Side-chain swaps in a minibinder for a DUF4365 domain-containing protein

The target is a DUF4365 domain-containing protein from Cyanophyceae.

Target sequence: MENKSCFHWIVRNNFDDADFWLVNKGSLKDLGNPVKQFQPYYTGLKCPVLILPEYGYYLCVYFQQIGVWRKYAIGATNYQSLRITDIRRIFNELSQQHSMQYNGGINVKITY

Starting binder: MKELAYLFLLKKDGSIEILKATEDEDGKVKVKNVTKLSPGKVVFVEKDGKLYIFDKKTGKKEDLEEYIRKK

A model of the two together, with the target as the first chain:
């Protein structure tokens, strides 16, 4: 089969079948932190077929560290949130970039 | 400090950011950019579990860890 399906991240709230979840409300320093424990109000992410859940988890750690989520934060100065539509858009854009380079031989690897 | 993984982020221009995930003594995961591959280079894993960089223009293969050490 030549079709590389499942390039989309599945992004939902109340998503107990997700691979991991993002903190989507609270202080700015915590927004976007990936966590391994389900909460109904966290935004859950399920990786596309070609992306290992551990890879996705570490990628989200990186995004939080470099401040990806700061410009999407909304709300009061001491209590902010991330909209699920912004989260979904960022990860859908990431999937499109990966699919464009697959013919170039991109391999995702986690190494110890 | 514990090494956890390498991550490979494909950018729109075809370049690849190479990231390294580590765990500090408190168990906190940190991820750092360690280098960037120009368009036309790819990363792959062989059966031995080792990571290599392949330059599609020259056909040359290089061990990833050795490539990073030279930078």
């Amino acid at each position: 089969m030549e079709n590389k399906s499942c390039f989309h991240w599945i992004v939902r709230n109340n998503f107990d079948d997700a691979d991991f979840w993002l903190v989507n409300k609270g202080s700015l320093k915590d927004l976007g932190n990936p966590v391994k424990q389900f909460q109904p109000y966290y935004t859950g992410l399920k990786c596309p077929v070609l992306i290992l859940p551990e890879y996705g988890y570490y990628l989200c750690v990186y995004f939080q560290q470099i401040g990806v989520w700061r410009k999407y934060a909304i709300g009061a100065t001491n209590y902010q949130s991330l909209r699920i539509t912004d989260i979904r858009r960022i990860f859908n854009e990431l999937s499109q970039q990966h699919s464009m380079q697959y013919n170039g031989g991109i391999n995702v690897k986690i190494t110890y | 400090m514990k090494e956890l993984a390498y991550l490979f982020l494909l950018k729109k221009d075809g370049s690849i950011e190479i990231l390294k995930a580590t765990e500090d003594e408190d168990g906190k995961v940190k991820v750092k950019n360690v280098t960037k591959l120009s368009p036309g280079k790819v990363v792959f894993v062989e059966k031995d579990g080792k990571l290599y960089i392949f330059d599609k223009k020259t056909g040359k293969k290089e061990d990833l860890e050795e490539y990073i050490r030279k930078k």

All structures and outcomes here are predictions from a structural model, unverified by experiment.

Problem: Is binding better after the binder swaps K11Q and F44L, or not?

Solution: Better, the model predicts. Gln11 grazes target Gln97 as lysine did, and Leu44 gives up phenylalanine's faint contact with target Asn107. The benefit may be indirect, since binder Leu9 and Leu51 now pack against target Leu59 and Ile110, respectively. This variant becomes the incumbent.

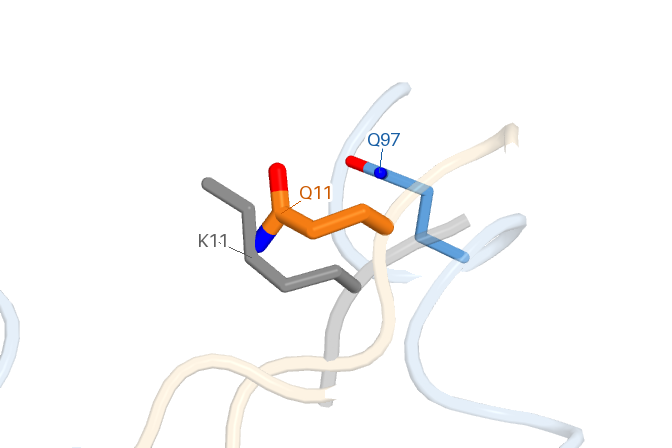
K11Q beside target Gln97, with the old side chain gray, the new one orange and target residues blue. Dashes in these pictures mark polar contacts in a single prediction; the text counts only contacts that most of the models share.

Problem: Predict the consequence of L4K with L19V for target engagement.

Solution: Probably much weaker engagement, with no reliable pose. In the incumbent, binder Leu4 rests on target Tyr58 and Leu19 on target Tyr62. Adding charge to one hydrophobic contact while shortening the other plausibly undermines both.

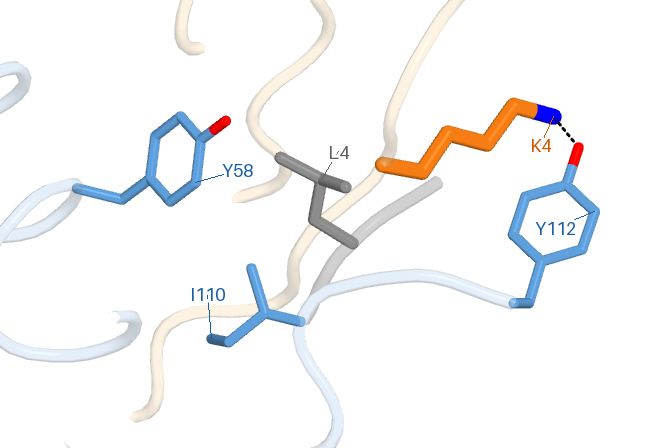
L4K with target Tyr58, Ile110 and Tyr112.

Problem: What is the effect of L10P with V42K on binding?

Solution: Positive, by prediction. Binder Leu10 packed against target Gln101 alone, whereas proline also reaches Gln97 and His98. Position 42 makes no lasting contact either way, so proline's compact ring is the likelier cause, outweighing lost packing on target Lys109 and Ile110. Both swaps are kept.

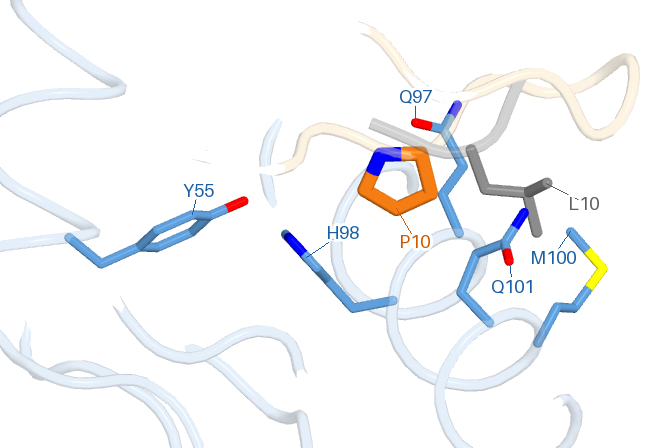
L10P with target Tyr55, Gln97, His98, Met100 and Gln101.

Problem: I only have budget for variants that improve binding. Does L4I with K12D qualify?

Solution: It doesn't; predicted binding goes down. Ile4 still meets target Tyr58, but the binder's loop loses Lys12's salt bridge to target Glu93. Asp12 puts a negative charge beside that glutamate, a repulsion its hydrogen bond to target Gln97 may not repay. Binder Val29 also leaves target Val61.

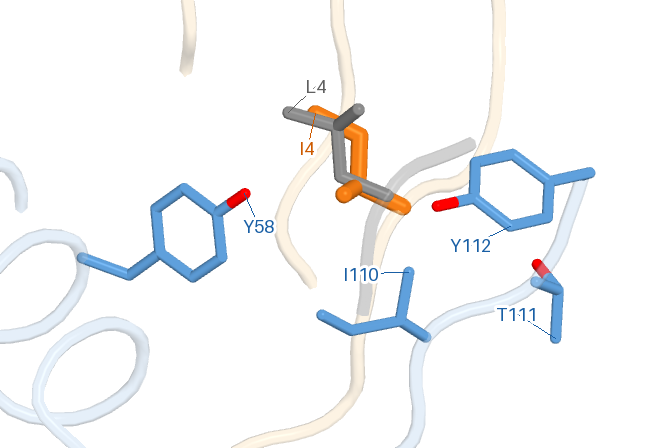
L4I with target Tyr58, Ile110, Thr111 and Tyr112.

Problem: Is this binder improved by A5I with F8Y?

Solution: It appears not; modelled binding worsens. Binder Ala5 fitted against target Tyr58 and Ile110, but isoleucine trades Ile110 for Tyr55. Tyr8 keeps the backbone hydrogen bond to target Tyr55 and adds packing on His98 and Ile110. The binder shifts and its Val29 loses target Val61, suggesting that the extra bulk fits poorly.

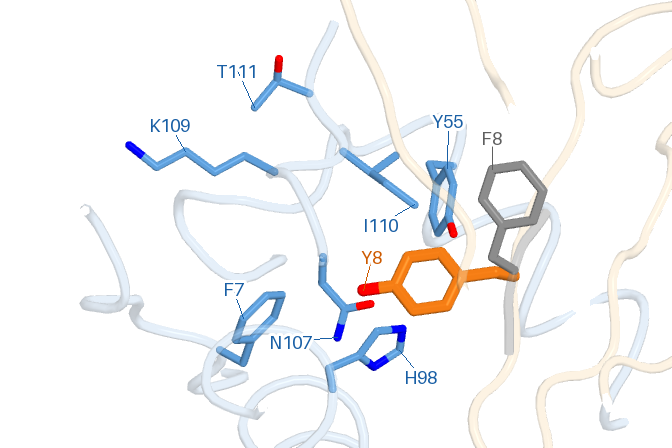
F8Y amid target residues including Tyr55, His98, Lys109 and Ile110.

Problem: Is binding better after L19N and N33G, or not?

Solution: Not. It is predicted to be far worse, and no convincing pose emerges. Binder Leu19 lay against target Tyr62, which Asn33 only brushed. Polar asparagine is a poor substitute for leucine on an aromatic ring, and glycine may loosen the binder's third strand.

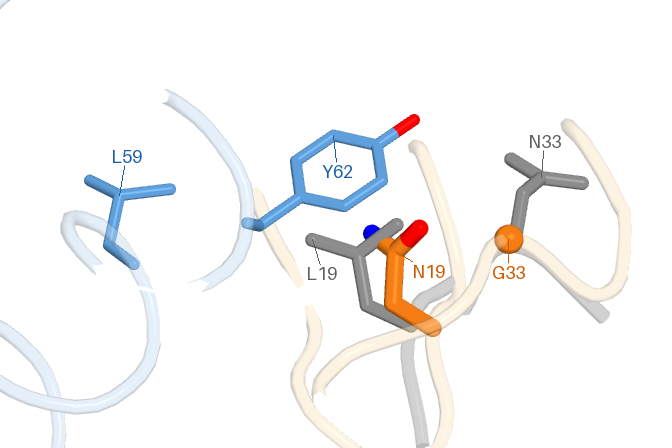
L19N and N33G laid onto the incumbent's pose, with target Leu59 and Tyr62.

Problem: Predict the consequence of L4F with E17F for target engagement.

Solution: Probably much weaker engagement. Binder position 4 leaves target Tyr58 for Tyr112, where binder Met1 joins it. Phe17 cannot make glutamate's hydrogen bond to target Tyr62 and hardly meets that ring. The new aromatics seem to cost more than they add.

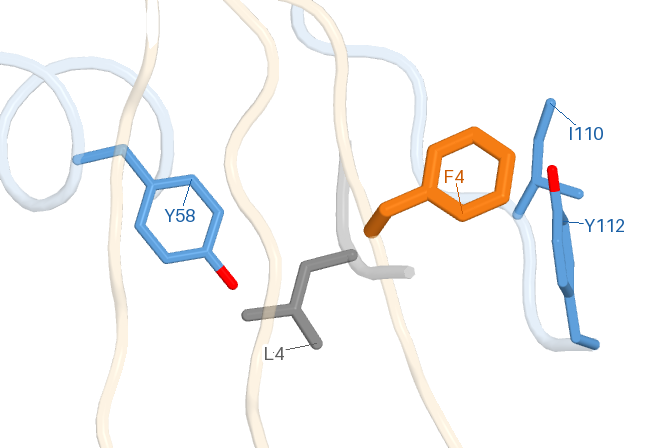
L4F with target Tyr58, Ile110 and Tyr112.

Problem: What is the effect of Y6F with L19Y on binding?

Solution: Negative, and strongly so in the model, which finds no trustworthy pose. Binder Tyr6, lightly touching target Thr111, loses only a hydroxyl, while Leu19 on target Tyr62 becomes much bulkier. Smaller, polar and larger replacements for Leu19 have now all accompanied a lost pose, suggesting a close fit, though none came alone.

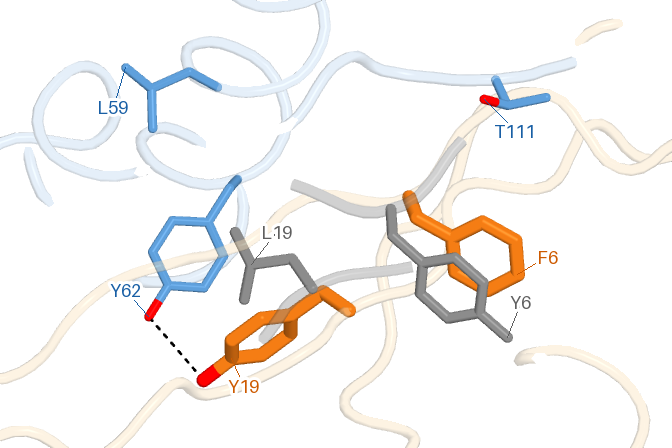
Y6F and L19Y with target Leu59, Tyr62 and Thr111.

Problem: My budget covers only improved binders. Does N33Q with S38Y qualify?

Solution: It qualifies; predicted binding goes up. Gln33 skims target Tyr62 as asparagine did, and binder loop position 38 has no stable target contact before or after. Binder Phe8 gains packing on target Lys109, but the swapped residues' own contacts do not explain the result. This is the new incumbent.

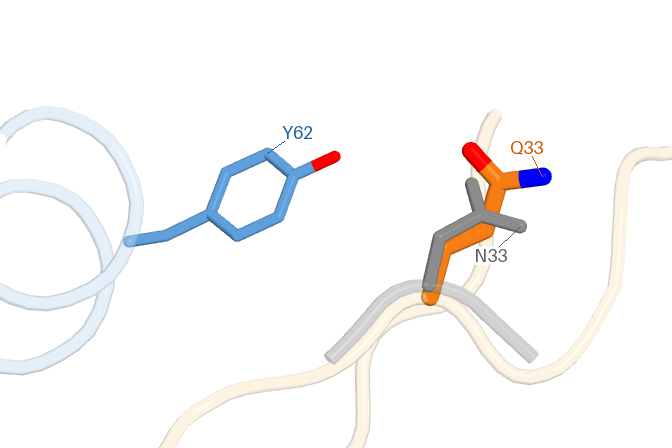
N33Q beside target Tyr62.

Problem: Is this binder improved by Q11L with A21Q?

Solution: It appears not; predicted binding worsens sharply, leaving no dependable pose. Binder Ala21 sat against target Tyr58, where a longer, polar glutamine may not fit. Binder Gln11 had a backbone hydrogen bond to target Gln101, which leucine could in principle keep, so suspicion leans toward position 21.

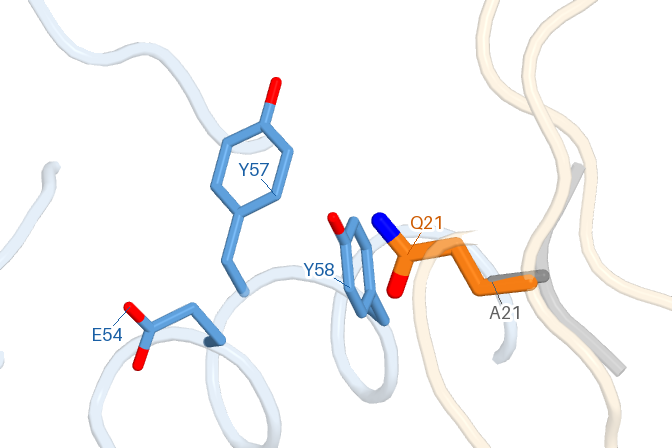
A21Q laid onto the incumbent's pose, with target Glu54, Tyr57 and Tyr58.

Problem: Is binding better after L4S and L7F, or not?

Solution: Not. The prediction is far worse. Binder Leu4 packed on target Tyr58 and paired its backbone with Thr111; serine instead meets Tyr112. Phe7 retains leucine's contacts with target Tyr55, Tyr58 and Leu59. Binder Tyr6 gains contacts with target Ile110 and Tyr112 but loses its backbone bond to Lys109, so the pairing between binder and target strands seems disrupted.

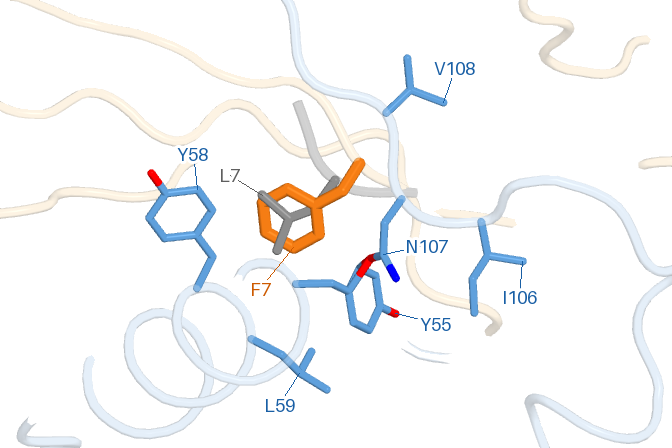
L7F amid target residues including Tyr55, Tyr58 and Leu59.

Problem: Predict the consequence of K30F with L51Q for target engagement.

Solution: Probably stronger engagement. Binder Leu51 packed on target Ile106 and Lys109; glutamine gives up Ile106 but both packs and hydrogen-bonds with Lys109, as suits a long side chain with a charged tip. Phe30 merely grazes target Gln65, much as lysine did. Binder Glu3, Leu4 and Ala5 gain backbone hydrogen bonds to target Thr111, which may also help. Both swaps carry forward.

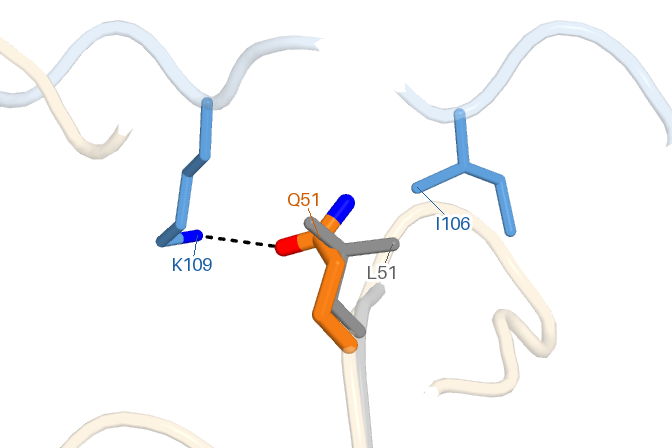
L51Q with target Ile106 and Lys109.

Problem: What is the effect of L7F with E17L on binding?

Solution: Negative, by a wide predicted margin. Phe7 stays on target Tyr58 and Leu59 but trades Tyr55 for Ile110, while Leu17 forfeits glutamate's hydrogen bond to target Tyr62. Binder Glu3 and Leu4 lose their bonds to target Thr111. New packing on target Phe63 and Gln101 apparently cannot compensate.

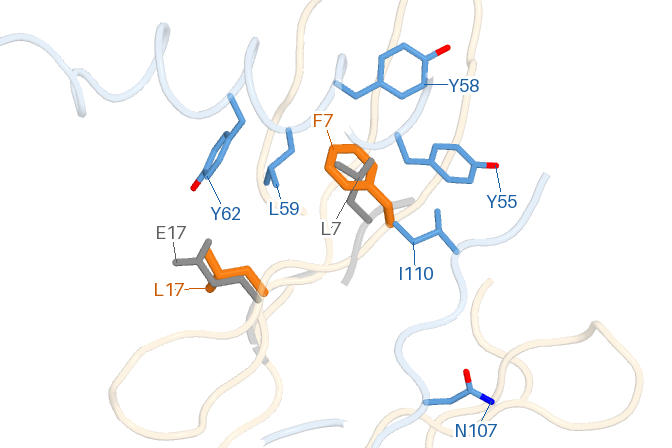
L7F and E17L amid target residues including Tyr55, Tyr58, Leu59, Tyr62 and Ile110.

Problem: I can fund only better binders. Does L7T with F30T qualify?

Solution: It doesn't; computed binding goes down. Thr7 hydrogen-bonds to the backbone of target Tyr55 and still packs on Tyr55 and Tyr58, but loses Leu59. Position 30 remains marginal at target Gln65. The binder shifts and sheds bonds to target Thr111, perhaps because threonine underfills leucine's place.

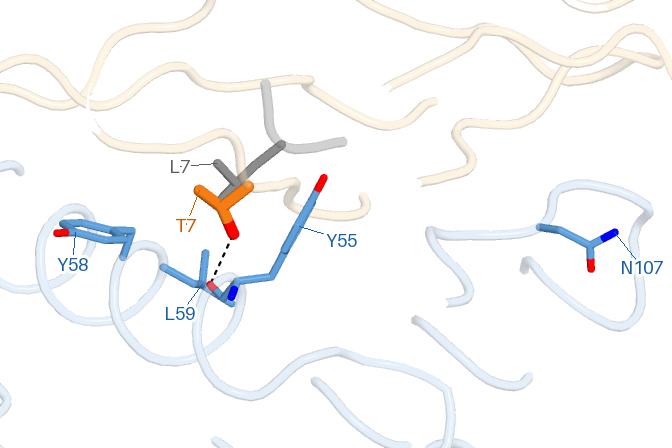
L7T with target Tyr55, Tyr58, Leu59 and Asn107.

Problem: Is this binder improved by P10L with Q11N?

Solution: It appears not; modelled binding worsens greatly. Restoring binder Leu10 keeps target Gln101 but loses Gln97 and His98, supporting the case for proline. Asn11 grazes only target Gln97, where glutamine also reached Gln101. Backbone bonds to target Thr111 disappear as well.

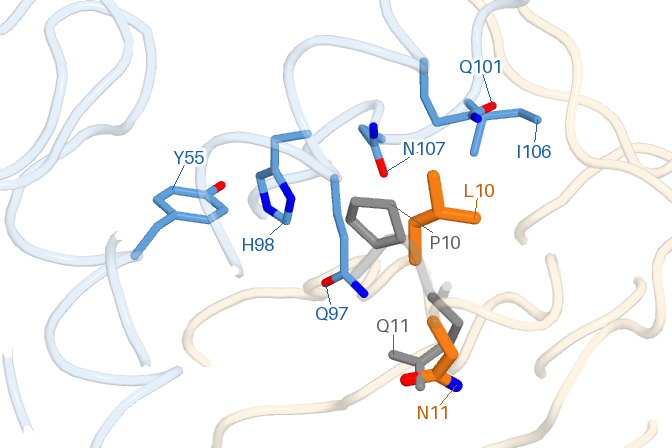
P10L and Q11N amid target residues including Gln97, His98 and Gln101.

Problem: Is binding better after P10G and E17P, or not?

Solution: Not. It is expected to be much worse. Gly10 makes backbone hydrogen bonds to target His98 and Tyr102 but lacks proline's packing. Pro17 abandons the hydrogen bond to target Tyr62 and, having no amide hydrogen, may distort the binder's second strand. Bonds to target Thr111 are again lost.

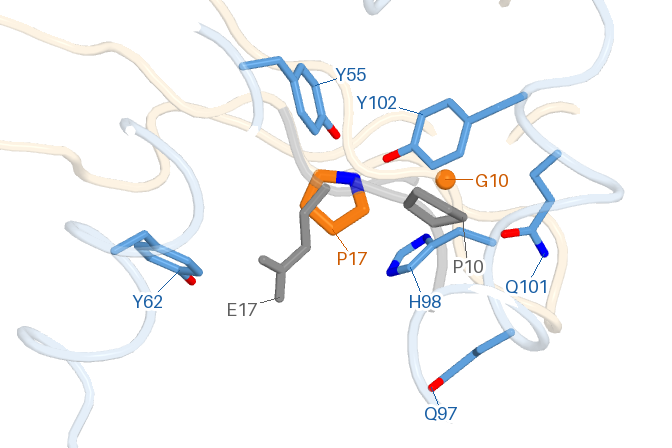
P10G and E17P amid target residues including Tyr62, His98, Gln101 and Tyr102.

Problem: Predict the consequence of Q33S with V45M for target engagement.

Solution: Probably weaker engagement. Ser33 brushes target Tyr62 like glutamine, and Met45 loses valine's slight touch on target Ile106. These small differences explain little, though binder Phe8 also leaves Ile106, and Leu4 and Ala5 lose backbone bonds to target Thr111.

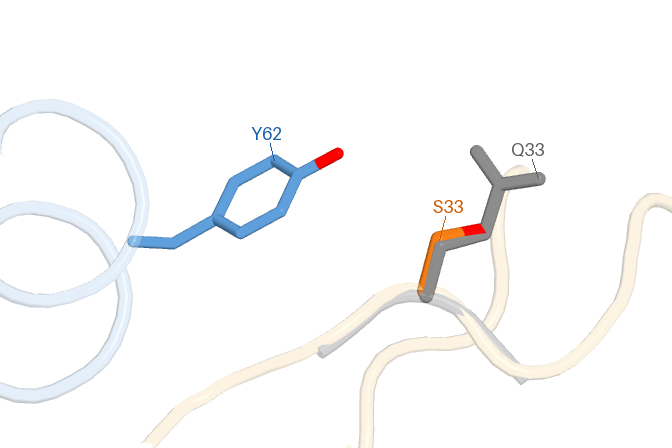
Q33S beside target Tyr62.

The best design is therefore the incumbent established by K30F and L51Q, which also carries L10P, K11Q, N33Q, S38Y, V42K and F44L. It has a confidently modelled interface and is predicted to bind far better than the starting binder.

Final binder: MKELAYLFLPQKDGSIEILKATEDEDGKVFVKQVTKLYPGKKVLVEKDGKQYIFDKKTGKKEDLEEYIRKK

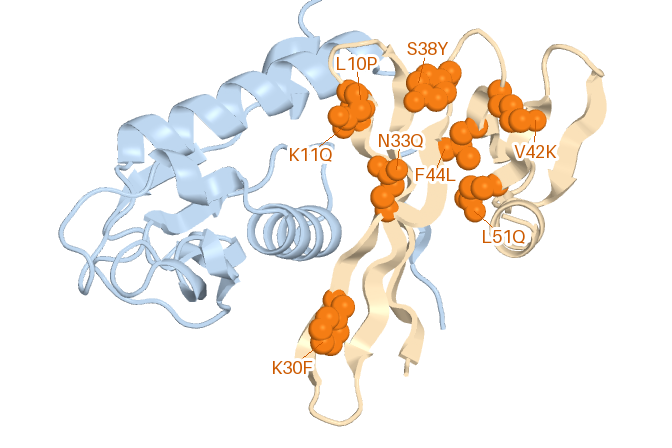
The final complex, with the target pale blue, the binder pale orange and side chains that differ from the start as orange spheres.

The predictions favor a binder whose first strand pairs with the target's, through backbone bonds from Leu4, Tyr6 and Phe8 to target Thr111, Lys109 and Asn107, respectively. Target Tyr55, Tyr58, Leu59, Val61 and Tyr62 call for modest aliphatic side chains: leucine at binder positions 4, 7, 9 and 19, alanine at 5 and 21, and valine at 29 and 31. Around these, the model prefers binder Pro10 against target Gln97, His98 and Gln101, and hydrogen-bonding partners for target Tyr62 and Lys109, supplied by binder Glu17 and Gln51.

The predictions disfavor aromatic or polar replacements for binder Leu4, Leu7 and Leu19, enlarging the alanines, losing Glu17's hydrogen bond, and placing negative charge near target Glu93. Because every variant changes a pair of residues, each preference for a single position remains an inference.